# Antibody variants against yeast SYT1

The target is SYT1, an Arf guanine nucleotide exchange factor from *Saccharomyces cerevisiae*. The site is largely helical, with adjoining loops, and mixes hydrophobic and charged residues.

Target sequence: SRRSSSIVNALSSFVNLRSSSLSSSRQQHLQQQQQLQQKLDVSLEDLPPVPAPEFSDSCKDFLIKLAPYGKFIGIILTEKDDEFKKNCLNYLLTNCFEFKNDPLDIALRKLLMFLELPKETQQIDRLIMAFSFAYYKAQKSYSKKKGIECPWSNADQVYFIAFSLLMLHTDYFNPNNKSKMTKHDFVDLVHNDKYSGGNEIPMAVLTYFYENVTAK

Starting antibody Fv: VH: EVQLVQSGAEVKKPGASVKVSCKASGYVFKFYWIHWVRQAPGQGLEWIGGINPSKGTTKYRQKFQGRVTMTADTSTSTVYMELSSLRSEDTAVYYCARETRPTLGGNSPFGMDVWGQGTLVTVSS VL: DVQVTQSPSSLSASVGDRVTITCRSSQSLLKYYGSTYLSWYLHKPGKAPQLLIYEVSNRFSGVPDRFSGSGSGTDFTLTISSLQPEDFATYYCMQSRQIPYTFGQGTKVEIK

Predicted structure:
């Protein structure tokens, strides 16, 4: 009940609370982290059946119903090509995440810190597409408010770079991959694209992304 | 320059199998889906399936499910399509084609920009 | 599966003619974020298919400006404003909104 009250506020707090920490309660936080880690080992199949949306549900109403599913909300909202669930995902990413001051690599890390990446490729694509749209809108709005030019041409350009970062990370840290993507390969992947605007991204930005993603 | 180069023509008997190769060059091979499309004599283009070389994920048109296997060798930048239990109606030119933009989902609004030269497979008694 | 149907199946035309080919899908090719998953290809005997138009109306690199695409939702059109000798070929639309990809039946453009 306490965990489910004001679910939208809890989701927003979940994203925003990541930076709050006081040393005086460090032991309590470690115990909470251990409990959260146990919850993170739970699979979606172990949870109660996902409720169906009711005819009168707003996106907010349905997201409140989904709050107990935590990190699995992204998987649930991308399971099928469903217009209502797409709207709910857009609502979640617009209202429960804050991307306006983030470089794309950091924003993507924030997304994946709180939402489990689906395993099925069409679901991954739906999630990253929705993320890219929300990120672009946040960046565009922030740039306009600050009187500066938005660094992104459109949401599709964001999607292509977000895809490229995700692929770079997966490729670089896969222990079974003996031929890892080099900086040159990554730059070629992005810079040779003239259909999603990858070729518009400055080399310094691509270098920054490669170094930050592979630094772990 | 981006290229897809396919193996040569094949003549097969009904019931046999054929394996066509498609060697890629000029781009980051493993992040682009490769599709296979065929054209039988007097017929239109027919999508067979596709593969994501980085994950090995395959998608096949239902009518080929169980008879087609697509594989990728990232060390040689080569995709293979094997079609088994061949019938005379499998006589066609088989093309490999690259998805214009890399995606994890396998589809994009950008179509297929680079095509192999085609491989004629003839199935006759 | 999404079905796409072309019209006409063939046509005869002279150099300089305006040619129009239509493509209709069984369901909308528009996705939530505004992209429409339709492309057009040219195919000549003995040659590989060539991408002409992607995302309804964008000419692929090197495609002459006499080729244009239009449409939305379920109804699409390829137009050749002034037919040239090299344009006699078979033309295909293709949907890529979902797998399996599906092509129209083709439109053969022949010399009158």
């Amino acid at each position: 009940s306490r965990r489910s009250s004001s679910i939208v506020n809890a989701l927003s707090s979940f994203v925003n609370l990541r930076s709050s920490s006081l040393s005086s309660s460090r032991q309590q936080h470690l115990q909470q982290q251990q409990q959260l880690q146990q919850k993170l080992d739970v699979s979606l199949e172990d949870l109660p059946p996902v409720p169906a949306p009711e005819f009168s549900d707003s996106c907010k109403d349905f997201l409140i119903k989904l709050a107990p599913y935590g990190k699995f909300i992204g998987i649930i909202l991308t399971e099928k090509d469903d217009e209502f669930k797409k709207n709910c995902l857009n609502y979640l990413l617009t209202n429960c995440f804050e991307f306006k001051n983030d470089p794309l690599d950091i924003a993507l890390r924030k997304l994946l810190m709180f939402l489990e990446l689906p395993k099925e490729t069409q679901q991954i694509d739906r999630l990253i597409m929705a993320f890219s749209f929300a990120y672009y809108k946040a960046q565009k709005s922030y740039s306009k408010k600050k009187g500066i030019e938005c660094p992104w041409s459109n949401a599709d350009q964001v999607y292509f770079i977000a895809f490229s970062l995700l692929m770079l990370h997966t490729d670089y840290f896969n222990p079974n991959n003996k031929s890892k993507m080099t900086k040159h390969d990554f730059v070629d992947l992005v810079h040779n694209d003239k259909y999603s605007g990858g070729n518009e991204i400055p080399m310094a930005v691509l270098t920054y992304f490669y170094e930050n993603v592979t630094a772990k | 320059e981006v290229q897809l180069v396919q193996s040569g023509a094949e003549v097969k008997k009904p019931g046999a199998s054929v394996k066509v190769s498609c060697k890629a060059s000029g781009y980051v091979f493993k992040f682009y889906w490769i599709h296979w499309v065929r054209q039988a004599p007097g017929q239109g283009l027919e999508w067979i399936g596709g593969i994501n070389p980085s994950k090995g994920t395959t998608k096949y048109r239902q009518k080929f499910q169980g008879r087609v296997t697509m594989t990728a060798d990232t060390s040689t930048s080569t995709v293979y399509m094997e079609l088994s239990s061949l019938r005379s109606e499998d006589t066609a030119v088989y093309y490999c084609a690259r998805e214009t933009r890399p995606t994890l989902g396998g589809n994009s609004p950008f179509g297929m920009d680079v095509w192999g030269q085609g491989t004629l497979v003839t199935v006759s008694s | 599966d999404v079905q796409v149907t072309q019209s006409p199946s063939s046509l005869s035309a002279s150099v300089g003619d305006r040619v129009t080919i239509t493509c209709r899908s069984s369901q909308s090719l528009l996705k939530y974020y505004g992209s429409t998953y339709l492309s057009w290809y040219l195919h000549k005997p003995g040659k590989a298919p060539q991408l002409l138009i992607y995302e309804v109306s964008n000419r692929f690199s090197g495609v002459p400006d006499r080729f244009s695409g239009s449409g939305s939702g379920t109804d699409f059109t390829l137009t050749i404003s002034s037919l040239q000798p090299e344009d006699f070929a078979t033309y295909y639309c293709m949907q890529s909104r979902q797998i399996p990809y599906t092509f129209g039946q083709g439109t053969k453009v022949e010399i009158k």

All structures and binding effects here are computed predictions, not measurements. Numbering is sequential along each chain. Each round mutates the reference, the best design so far.

## Round 1

Light-chain S35 has no steady target contact. What does S35F do?

Predicted affinity is essentially unchanged, so the reference stays. The ring meets target M129 and F133, but the pose shifts and a salt bridge to target E120 is lost, perhaps cancelling the gain.

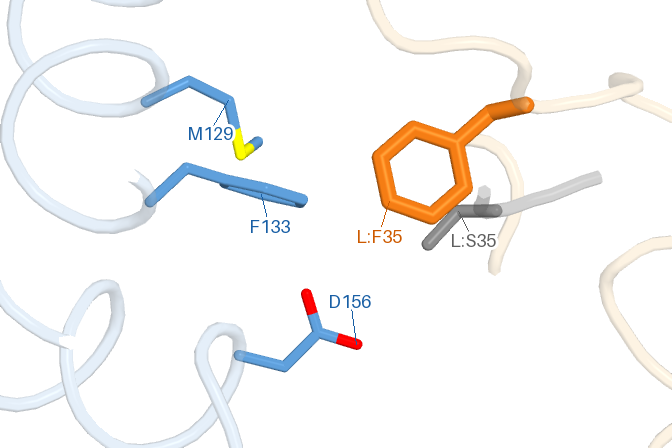
Light-chain S35F (old side chain gray, new orange) with target M129, F133 and D156 (blue). Here and below, any dashes link polar atoms that lie close in one sampled model; the discussion ignores those that don't recur across predictions.

## Round 2

Heavy-chain K30 forms a salt bridge with target D171 and hydrogen-bonds to the S179 backbone. How does K30Y fare?

It underperforms in silico. Tyrosine hydrogen-bonds to target D171 and touches M181, which probably cannot replace the charge pairing.

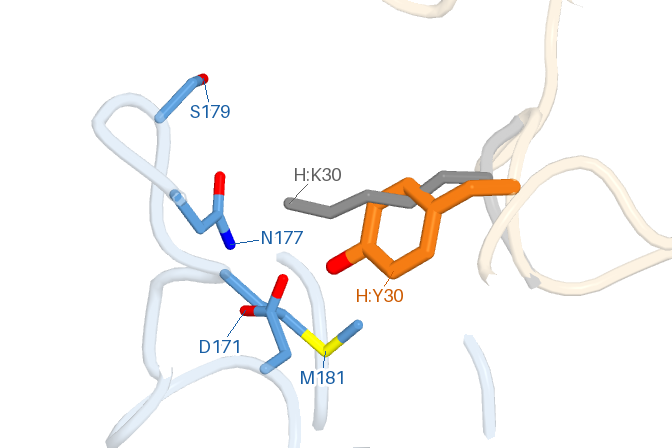
Heavy-chain K30Y with target D171, S179 and M181.

## Round 3

What if light-chain S35, still without a steady partner, undergoes S35Y?

Predicted affinity increases, and this becomes the reference. In a shifted pose, tyrosine rests against target F133 and hydrogen-bonds to D156. Since phenylalanine brought no gain, the hydroxyl likely matters.

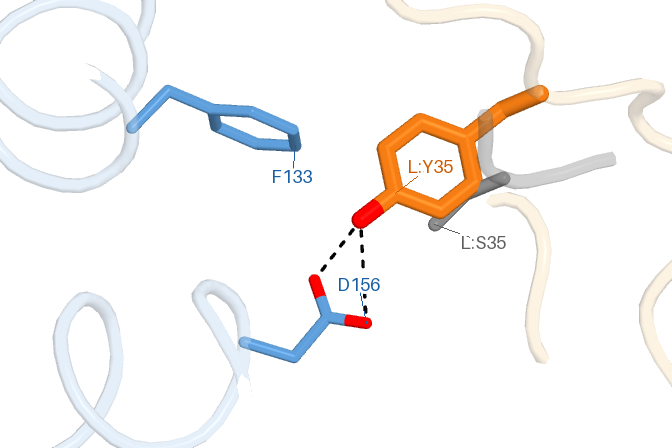
Light-chain S35Y with target F133 and D156.

## Round 4

Heavy-chain T100 only grazes target S196. What follows from T100V?

The variant is predicted to bind far worse, and no reliable pose emerges. Valine merely swaps a hydroxyl for a methyl, and the contacts do not explain the loss.

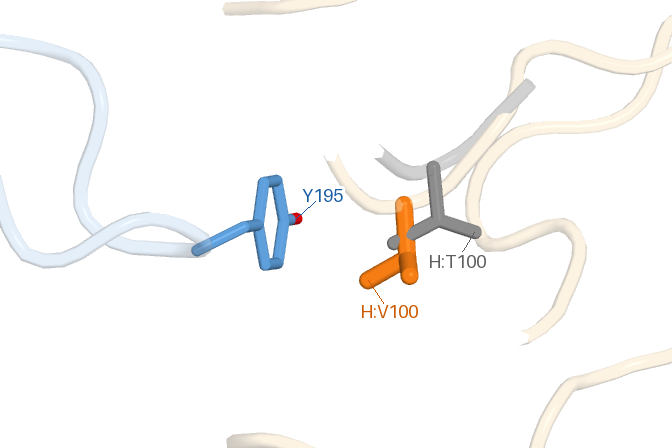
Heavy-chain T100V with target Y195.

## Round 5

Heavy-chain K55 lies against target T121. How does K55M compare?

Predicted affinity decreases. Methionine keeps that contact, but the pose shifts, possibly disturbing nearby packing without giving this position a new partner.

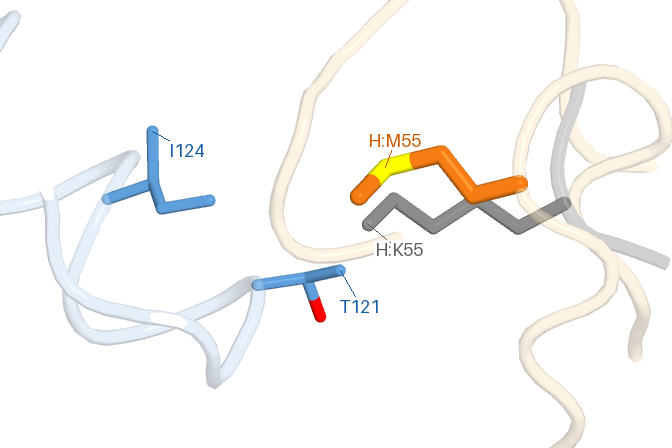
Heavy-chain K55M with target T121 and I124.

## Round 6

Heavy-chain F110 sits against target D156. What is the effect of F110W?

It underperforms badly in silico. Tryptophan still touches D156, but heavy-chain R101 and P102 lose contacts with target Y159, suggesting that the larger ring displaces CDR-H3.

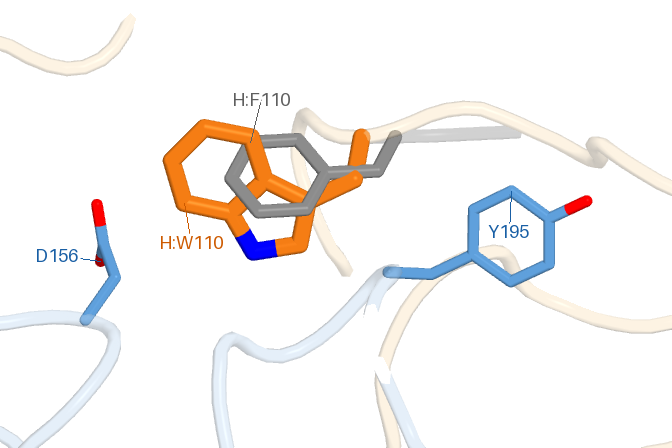
Heavy-chain F110W with target D156 and Y195.

## Round 7

With heavy-chain K55 still against target T121, what does K55Y do?

Predicted affinity decreases sharply. The pose shifts and tyrosine contacts target T170 instead, an exchange that hardly explains so large a drop.

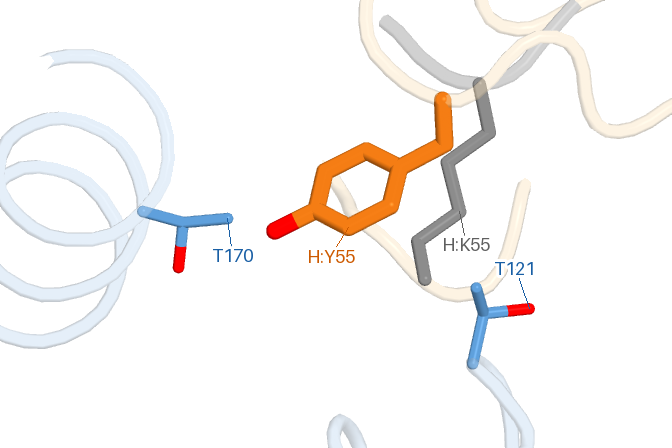
Heavy-chain K55Y with target T121 and T170.

## Round 8

How does heavy-chain K55W fare at this same contact with target T121?

It outperforms the reference in silico and replaces it. As the pose shifts, tryptophan keeps target T121 and adds I7 and M167. Its broad ring seems to span hydrophobic surface that methionine and tyrosine miss.

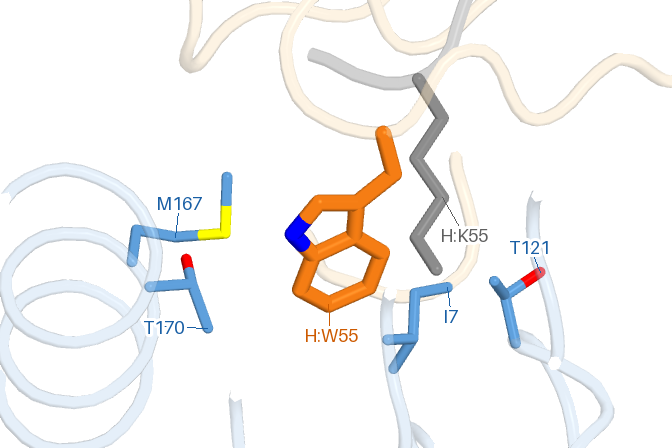
Heavy-chain K55W with target I7, T121, M167 and T170.

## Round 9

Light-chain K31 brushes target D81 and K86, while light-chain Y32 contacts target R126 and M129. What do K31W and Y32W do together?

The pair is predicted to bind worse. Both tryptophans contact target D81 and R126, among other residues. Two bulky neighbours may crowd the loop, though neither can be blamed individually.

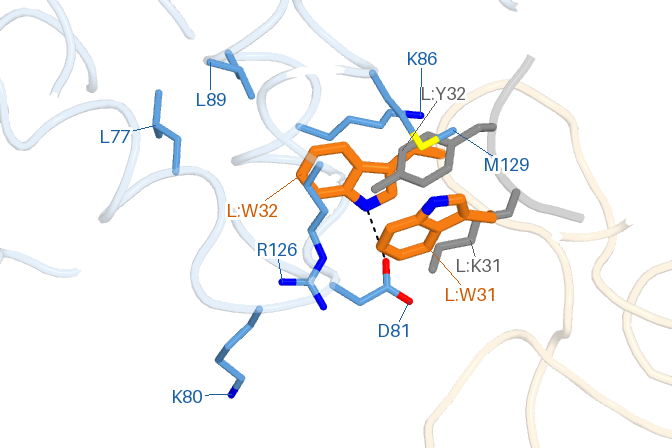
Light-chain K31W and Y32W with target D81, K86, R126 and M129.

## Round 10

Heavy-chain F31 contacts target M167, D171, M181 and L189, and light-chain K31 skims target D81 and K86. What about heavy-chain F31G with light-chain K31Y?

Predicted affinity increases slightly, and both mutations are kept. Glycine gives up most of the ring's contacts, while tyrosine rests on target D81. Heavy-chain S54 and W55 gain packing, which may compensate, but the two mutations' effects cannot be separated.

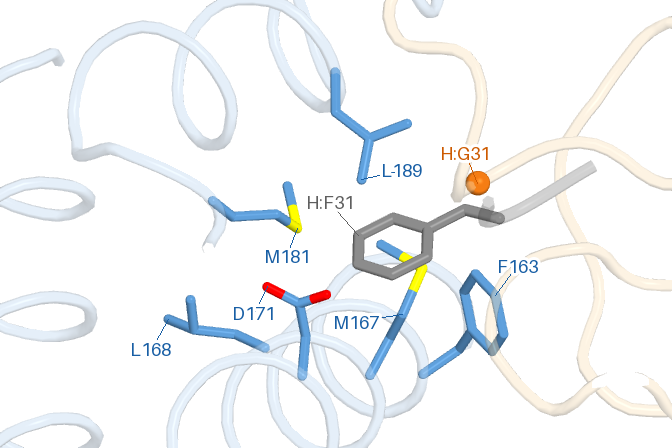
Heavy-chain F31G with target M167, D171, M181 and L189.

## Round 11

Heavy-chain V28 contacts target D185, D188 and L189, and heavy-chain F110 now meets target Y195. Light-chain Y32 and Y33 cover a patch including target R126, M129 and F133. What happens with heavy-chain V28D and F110H plus light-chain Y32K and Y33H?

This variant is predicted to bind far worse and cannot be placed reliably. Aspartate beside acidic residues and lost aromatic packing are both plausible causes.

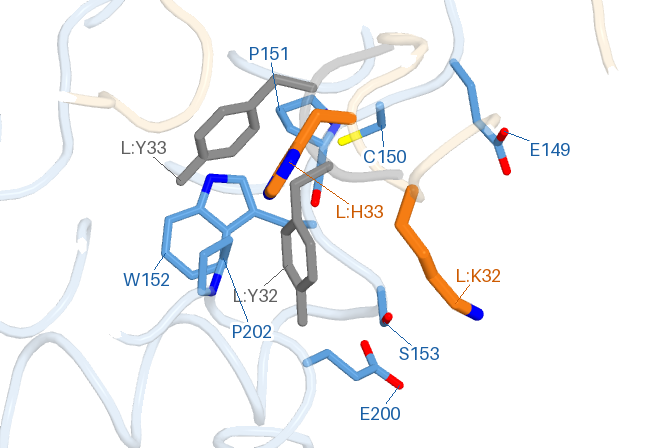
Light-chain Y32K and Y33H, with the old binder laid onto the new pose, and target E149, W152 and E200.

## Round 12

Heavy-chain K59 pairs with target E120, heavy-chain T100 touches target Y195, and the heavy-chain G105 backbone hydrogen-bonds to target Q122 and D125. How do K59H, T100W and G105K fare?

Together they underperform heavily in silico. Lysine forms a salt bridge with target D125 and tryptophan retains Y195, but the E120 bridge disappears. Heavy-chain R101 also loses contacts, so added bulk may distort CDR-H3.

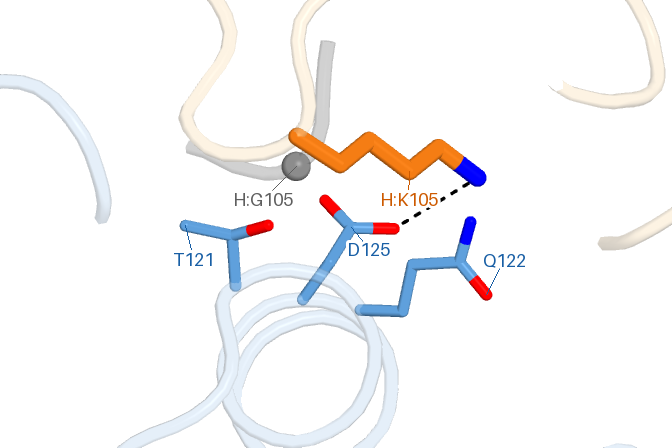
Heavy-chain G105K with target T121, Q122 and D125.

## Round 13

Heavy-chain L104 nestles among target T121, I124, D125 and F163. Heavy-chain N107 hydrogen-bonds to target Q122, heavy-chain F110 touches target Y195, and light-chain I99 has no steady partner. What do L104F, N107T, F110Y and I99L do?

The combination is predicted to bind better and becomes the reference. Phenylalanine extends the packing to target I128, Y159 and L166, and tyrosine adds a hydrogen bond to target D156. The other two make only marginal contact. Fuller packing and the new bond probably help, although no mutation is tested alone.

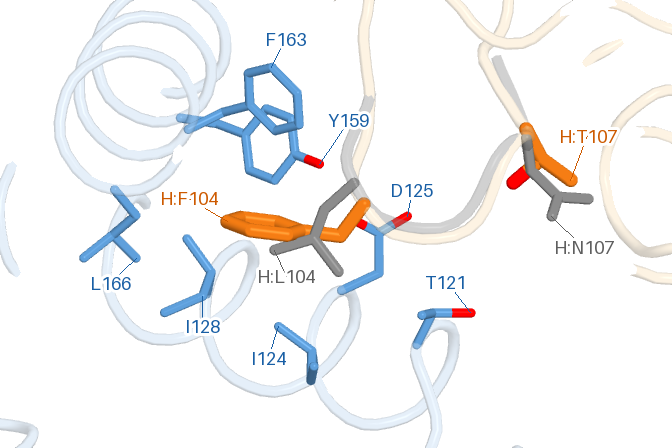
Heavy-chain L104F and N107T with target I124, I128, Y159, F163 and L166.

## Round 14

Heavy-chain G56 lightly touches target R3. Does G56Q matter?

Predicted affinity holds about level, and the reference stays. Glutamine finds no lasting partner, presumably leaving it little to contribute.

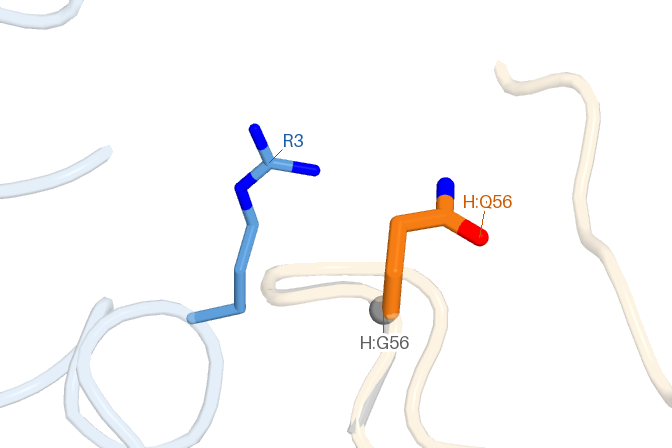
Heavy-chain G56Q with target R3.

## Round 15

Heavy-chain R101 forms a salt bridge with target D156, lies against Y159 and F160, and hydrogen-bonds to S196. Light-chain Y54 contacts target Y195. What results from R101A with Y54V?

Predicted affinity decreases. Valine still reaches target Y195, whereas alanine only grazes D193 and S196. Losing the arginine's network is the likelier cause, though it is not isolated.

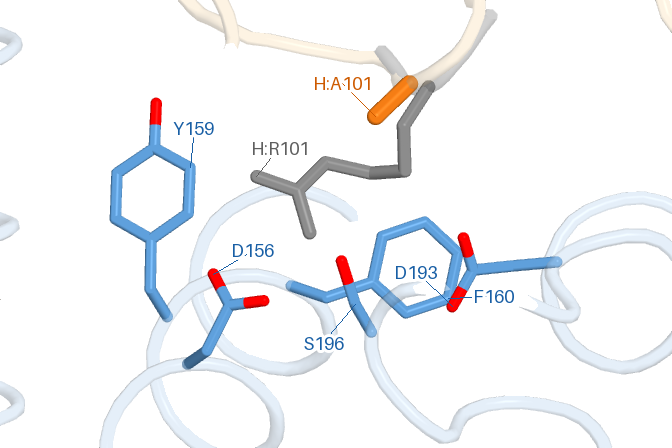
Heavy-chain R101A with target D156, Y159, F160 and S196.

## What the predictions favor

The best design comes from round 13 and is predicted to bind far better than the start. It carries heavy-chain F31G, K55W, L104F, N107T and F110Y, and light-chain K31Y, S35Y and I99L.

Final sequence: VH: EVQLVQSGAEVKKPGASVKVSCKASGYVFKGYWIHWVRQAPGQGLEWIGGINPSWGTTKYRQKFQGRVTMTADTSTSTVYMELSSLRSEDTAVYYCARETRPTFGGTSPYGMDVWGQGTLVTVSS VL: DVQVTQSPSSLSASVGDRVTITCRSSQSLLYYYGYTYLSWYLHKPGKAPQLLIYEVSNRFSGVPDRFSGSGSGTDFTLTISSLQPEDFATYYCMQSRQLPYTFGQGTKVEIK

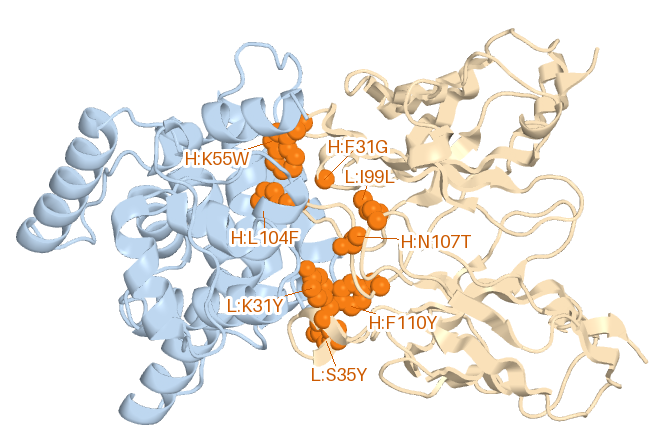
The final complex, with the target pale blue, the binder pale orange and side chains that differ from the start as orange spheres.

The predictions favor aromatic residues on the target's hydrophobic helices: heavy-chain W55 against target I7 and M167, and probably heavy-chain F104 against target I128, F163 and L166. Around target D156, they favor side chains that combine packing with polar bonding: light-chain Y35 and, less certainly, heavy-chain R101 and Y110. Positive charge suits heavy-chain position 30, facing target D171, and perhaps position 59, facing target E120.

In the heavy chain, they disfavor tyrosine at 30, methionine or tyrosine at 55, valine at 100 and tryptophan at 110. Paired tryptophans at light-chain 31 and 32 also fare poorly, so extra bulk appears useful only where its shape fits the target.